# Mutations in a minibinder against a putative Bacteroidota endonuclease

Target, a putative endonuclease from Bacteroidota: MYYVYILYSPTKDKYYIGYTGQLTDRFQRHQQGRSKSTKAGRPWLIAYLERFDDPTGAYRRESYIKKQKSRKYVQALVDSYHANPFPLPSQ

Starting minibinder, 74 residues: MSAEELYEKLRSKSGDPNKISEEDLRELIRRLKKEPPEMQIEMYNLIFVIYRKNKDNKKILKILKEEYKVLLEV

Binder helix 3 lies across a hydrophobic patch formed by target strand residues Y8, L45, I46 and A47. Target helices flank it, with L23 and F27 on one side and V78, D79, Y81 and H82 on the other. Binder helices 1 and 4 reach the surrounding loops. All structures and outcomes here are computed rather than measured.

## Trial 1

The binder mutations are D to N at position 16, E to K at 42 and Y to F at 68. D16 has no steady target contact, E42 rests on target F86 and P89, and Y68 on target P43 and L45.

Predicted affinity is essentially unchanged, so the starting design remains the running best. K42 loses its contacts and F68 keeps only target P43, perhaps offset by new packing from binder R11 and Q40.

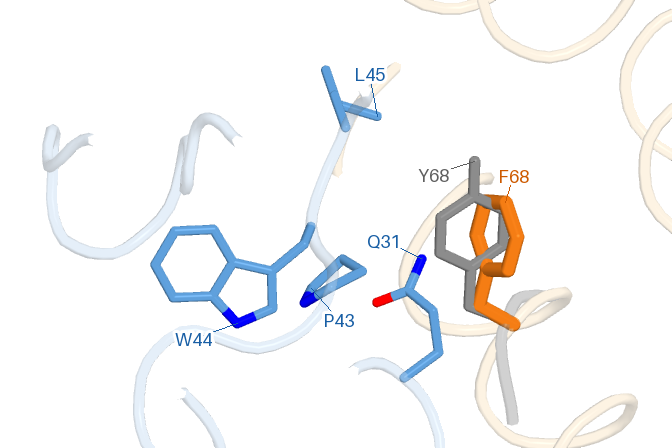
Y to F at position 68 beside target Q31, P43, W44 and L45, with the old side chain gray, the new orange and target residues blue. Throughout, dashed lines are the polar contacts of just the one model drawn; only those that persist from model to model count as bonds in the text.

## Trial 2

R to V at position 11 accompanies Q to R at 40. The original residues only graze target P85 and T24, respectively.

The modelled interaction gets weaker, and both mutations are dropped. Neither replacement holds a target contact and the binder shifts, though such marginal losses explain little.

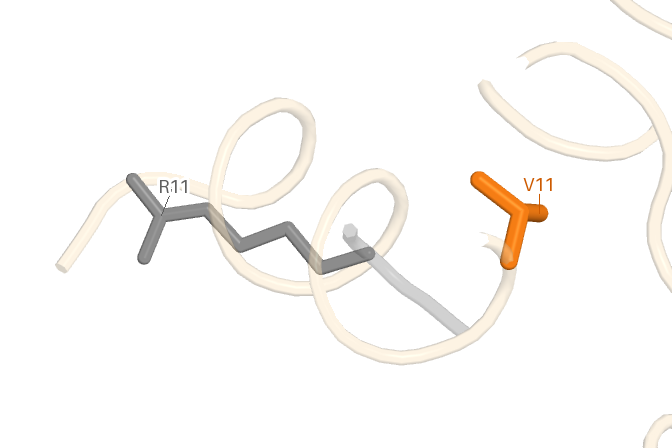
R to V at position 11, with the old binder superposed on the new pose.

## Trial 3

E to K at position 42 is paired with N to E at 45. Both original residues touch target F86; E42 also meets target P89, while N45 hydrogen-bonds to target Y81.

Predicted affinity is higher, making this the running best. E45 keeps the hydrogen bond, K42 has no steady partner, and binder R11, P37 and I41 gain packing. A carboxylate may accept the tyrosine's hydrogen bond better than an amide, although that mutation is not tested alone.

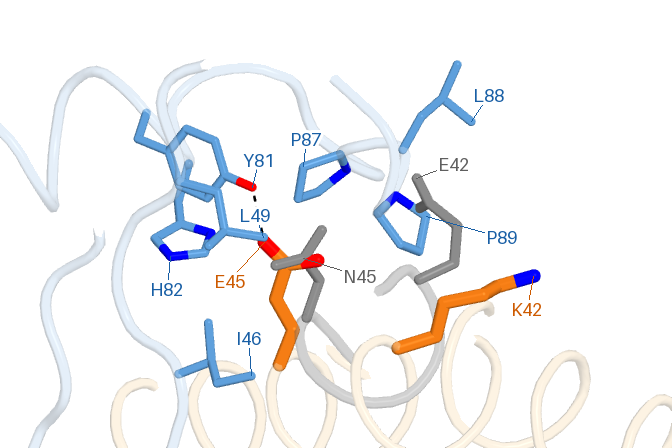
N to E at position 45 and E to K at 42, near target Y81, H82 and P89.

## Trial 4

This trial combines S to I at position 14, F to W at 48 and R to H at 52. S14 brushes target F86, F48 sits among target Y8, L45, I46, A47, V78 and H82, and R52 forms a salt bridge with target D79.

The variant is a far poorer predicted binder and is discarded. W48 keeps the same neighbours, H52 hydrogen-bonds to target D79, and I14 lacks a partner. Crowding by the indole or loss of the charge pair could be responsible.

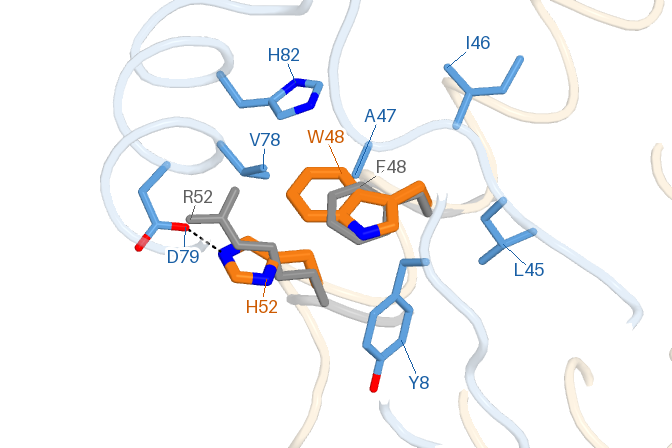
F to W at position 48 and R to H at 52, with target Y8, V78, D79 and H82.

## Trial 5

The mutations are P to V at position 37, E to R at 45 and L to E at 72. On the target, P37 touches T24, E45 bonds to Y81, and L72 lies against R42 and P43.

Predicted affinity is far lower, and the running best stands. The variant cannot be placed reliably, so its contacts are unknown. Charge reversal beside target Y81 is one plausible cause.

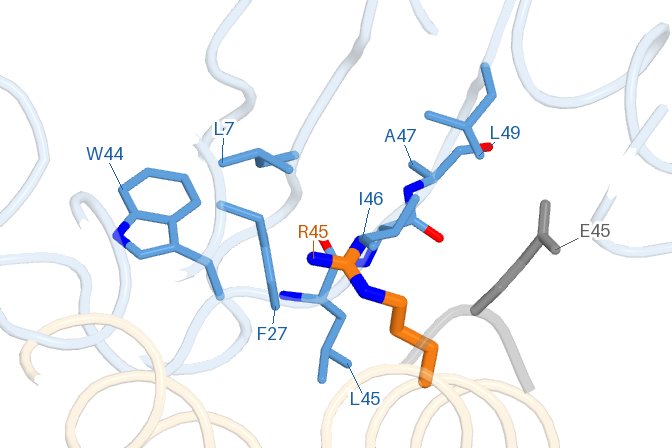
E to R at position 45, superposed on the earlier pose near target F27, I46 and L49.

## Trial 6

F to K at position 48 joins Y to L at 51 and L to W at 72. F48 occupies the central patch, Y51 covers target Y8 and P10, and L72 meets target R42 and P43.

The modelled interaction gets much weaker, and nothing is kept. No dependable pose emerges, possibly because burying a charged lysine in the hydrophobic patch is costly.

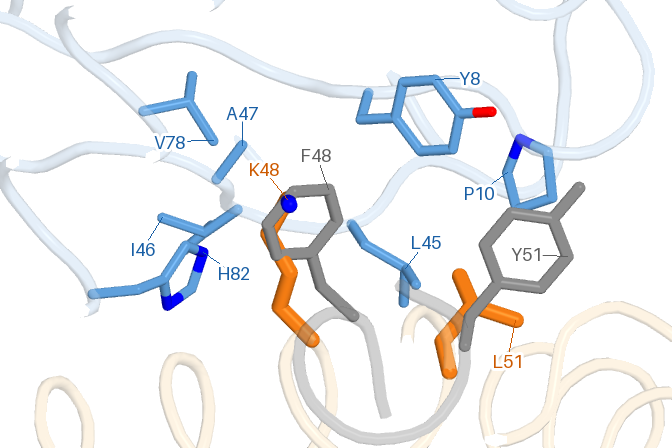
F to K at position 48 and Y to L at 51, with target Y8, P10 and V78.

## Trial 7

I to Y at position 41 comes with F to M at 48. I41 nestles against target L23, T24, F27 and I46, while F48 fills the central patch.

This much poorer predicted binder is set aside. Its placement is uncertain; tyrosine may be too bulky at 41, or methionine may fail to replace the flat ring at 48.

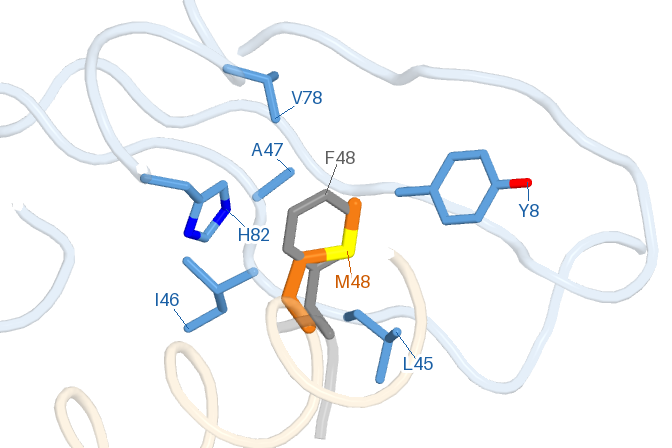
F to M at position 48 among target Y8, L45, I46, A47, V78 and H82.

## Trial 8

The binder receives Y to M at position 7, R to L at 11 and L to M at 72. Y7 has no steady partner, R11 touches target F86 and hydrogen-bonds to its backbone, and L72 contacts target R42 and P43.

Predicted affinity stays about level, leaving the running best in place. M7 and L11 both meet target F86, L11 adds target P85, and M72 disengages. Nonpolar packing on this loop may compensate for the lost contacts.

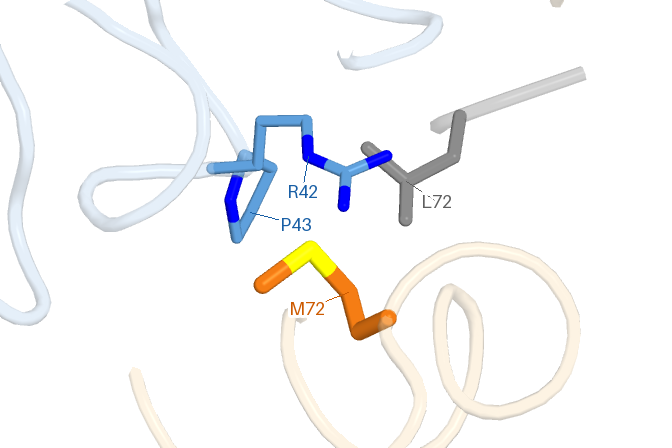
L to M at position 72 near target R42 and P43, with the old binder superposed on the new pose.

## Trial 9

The mutations are Q to T at position 40, F to W at 48, Y to I at 51 and R to H at 52. On the target, Q40 skims Q28, F48 fills the central patch, Y51 covers Y8 and P10, and R52 pairs with D79.

The modelled interaction is far weaker, so none is retained. W48 and H52 behave as in trial 4, T40 has no steady contact, and I51 scarcely reaches target L45. The repetition casts suspicion on the shared pair without separating its members.

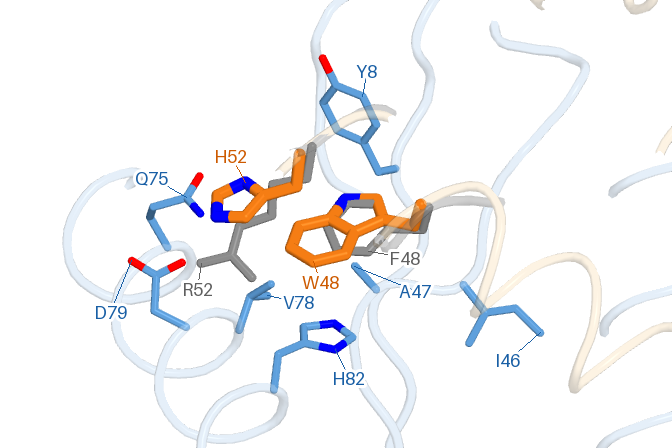
F to W at position 48 and R to H at 52, beside target Y8, Q75, D79 and H82.

## Trial 10

L to F at positions 28 and 61 accompanies Y to L at 68. L28 has no steady target contact, L61 touches target P10, and Y68 touches target P43.

The result is a better predicted binder and becomes the running best. L68 reaches target L45 as well as P43, while neither phenylalanine steadily engages the target. The gain may reflect the leucine's fit or better packing within the binder.

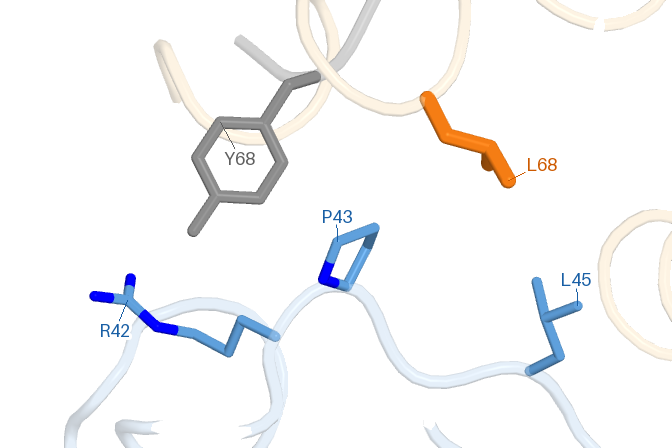
Y to L at position 68 beside target R42, P43 and L45.

## Trial 11

F to Y at position 48 is combined with L to P at 72. F48 occupies the central patch, and L72 rests on target R42 and P43.

Predicted affinity is much lower, and both are dropped. Y48 retains the ring's neighbours, whereas P72 loses contact. A buried hydroxyl may be unfavorable, and proline may distort the end of helix 4.

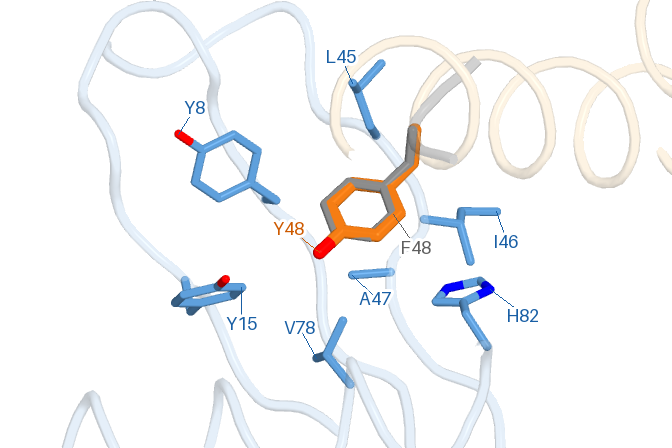
F to Y at position 48 among target Y8, Y15, V78 and H82.

## Trial 12

Helix 3 receives I to E at position 41, Y to R at 44 and R to Q at 52. I41 and Y44 both cover target F27 and I46, Y44 hydrogen-bonds to target Q31, and R52 pairs with target D79.

The modelled interaction gets far weaker, and the running best is unchanged. In a shifted pose, E41 hydrogen-bonds to target T24, and R44 to target Q31 and the W44 backbone, while Q52 hardly reaches target D79. These bonds apparently cannot make up for charges on a hydrophobic surface and a lost salt bridge.

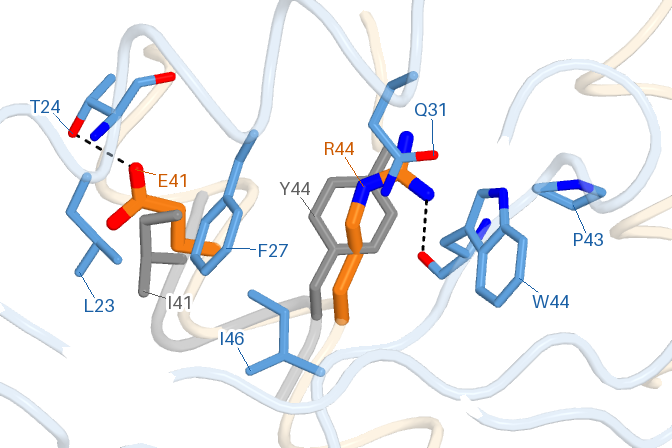
Y to R at position 44 and I to E at 41, with target T24, F27, Q31 and I46.

## Trial 13

The mutations are K to N at position 34, M to F at 39, N to P at 57 and E to K at 73. None of the original residues steadily contacts the target.

Predicted affinity is higher, and all four enter the running best. The replacements also lack steady contacts, but binder E45 gains target H82 and binder F61 gains target P10 and T11, while some strand packing is lost. The effect may be indirect; the contacts do not identify its source.

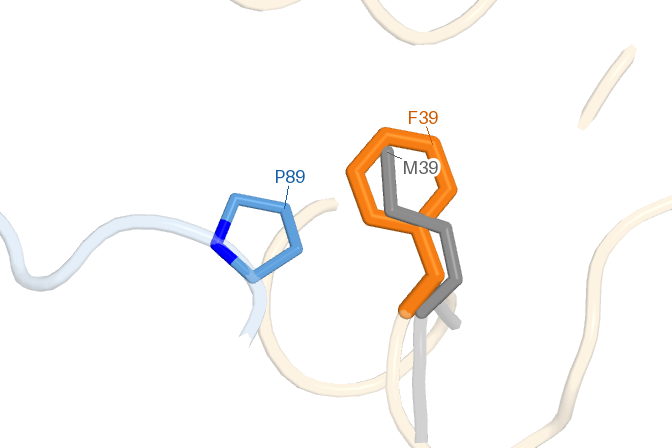
M to F at position 39 near target P89.

## Trial 14

This trial makes E to A at position 38, I to A at 47, V to N at 49 and L to K at 68. On the target, E38 touches T24, I47 touches L45, V49 meets H82 and F86, and L68 meets P43.

The variant is a poorer predicted binder and is not kept. A38, A47 and N49 make only glancing contacts, while K68 lies against target R42 and P43. Thinner hydrophobic packing or neighbouring positive charges could explain the decline.

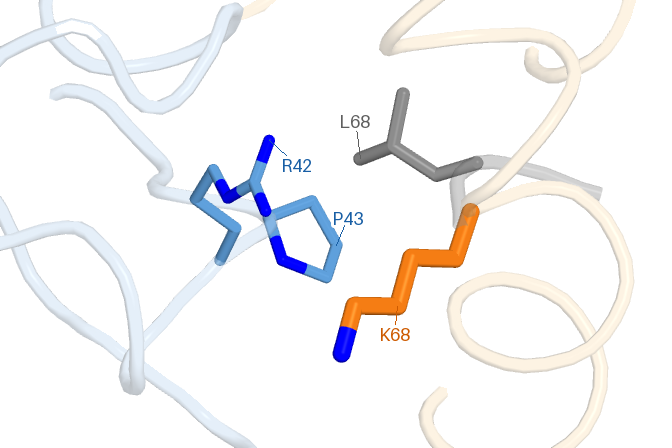
L to K at position 68 near target R42 and P43, with the old binder superposed on the new pose.

## Trial 15

K to Y at position 42 joins E to F at 45. K42 grazes target L88, while E45 hydrogen-bonds to target Y81 and touches target H82.

The modelled interaction gets weaker, so neither carries forward. Both rings pack broadly, including against target F86, but the hydrogen bond disappears and binder R11 and L46 lose target F86. The added bulk may displace more useful contacts.

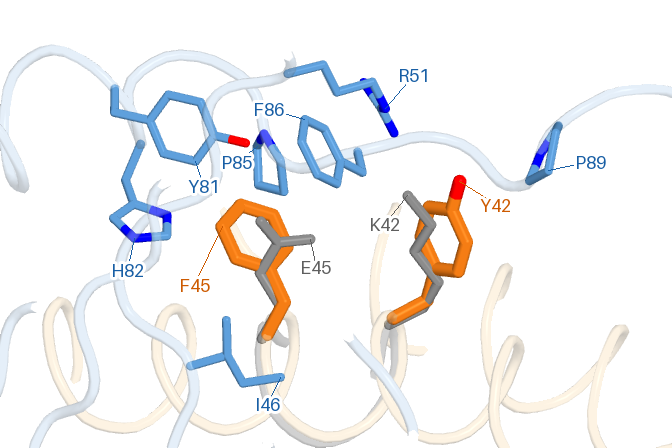
E to F at position 45 and K to Y at 42, with target Y81, H82, F86 and P89.

## Trial 16

The mutations are R to Y at position 11, S to Y at 14, E to L at 38 and F to Y at 39. R11 and S14 rest on target F86, E38 meets target T24, and F39 has no steady partner.

Predicted affinity is lower, and the running best holds. Y11 and Y14 hydrogen-bond to the target backbone at F86 and H82, respectively, L38 keeps target T24, and Y39 brushes target P89. Binder Y44 and E45 each lose a packing partner, but the contacts offer no clear explanation.

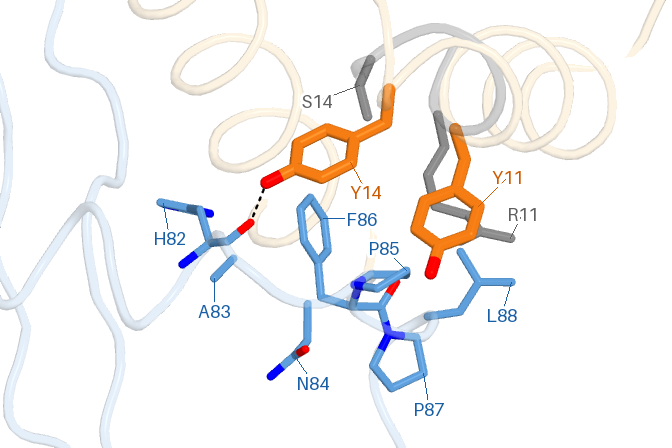
R to Y at position 11 and S to Y at 14, beside target H82, P85 and F86.

## The final design and what the target favors

The overall best comes from trial 13 and also carries the mutations of trials 3 and 10. It is a far better predicted binder than the start, with a confidently modelled interface.

Final sequence: MSAEELYEKLRSKSGDPNKISEEDLREFIRRLKNEPPEFQIKMYELIFVIYRKNKDPKKIFKILKEELKVLLKV

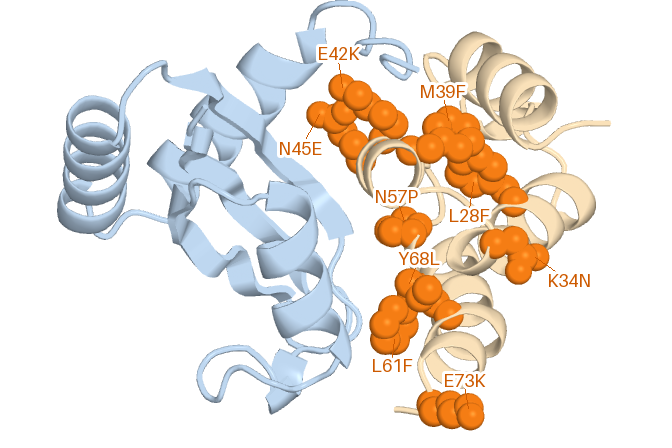
The final complex, with the target pale blue, the binder pale orange and side chains that differ from the start as orange spheres.

Because mutations are always tested in groups, preferences at single positions are inferences. The predictions favor an interface carried by binder helix 3, with phenylalanine at 48 on the central patch and isoleucine at 41 and tyrosine at 44 over target F27 and I46. Glutamate at 45 suits target Y81, and arginine at 52 suits target D79. Binder I47, V49, Y51 and L68 extend the hydrophobic packing, while positions 7, 11 and 72 tolerate some nonpolar replacements.

The predictions disfavor replacing binder F48, even with another aromatic, removing the charge at 52, placing charges on the hydrophobic face, or substituting arginine or phenylalanine at 45. They favor preserving this core and adjusting its surroundings over adding bulky rings against the target's F86 loop.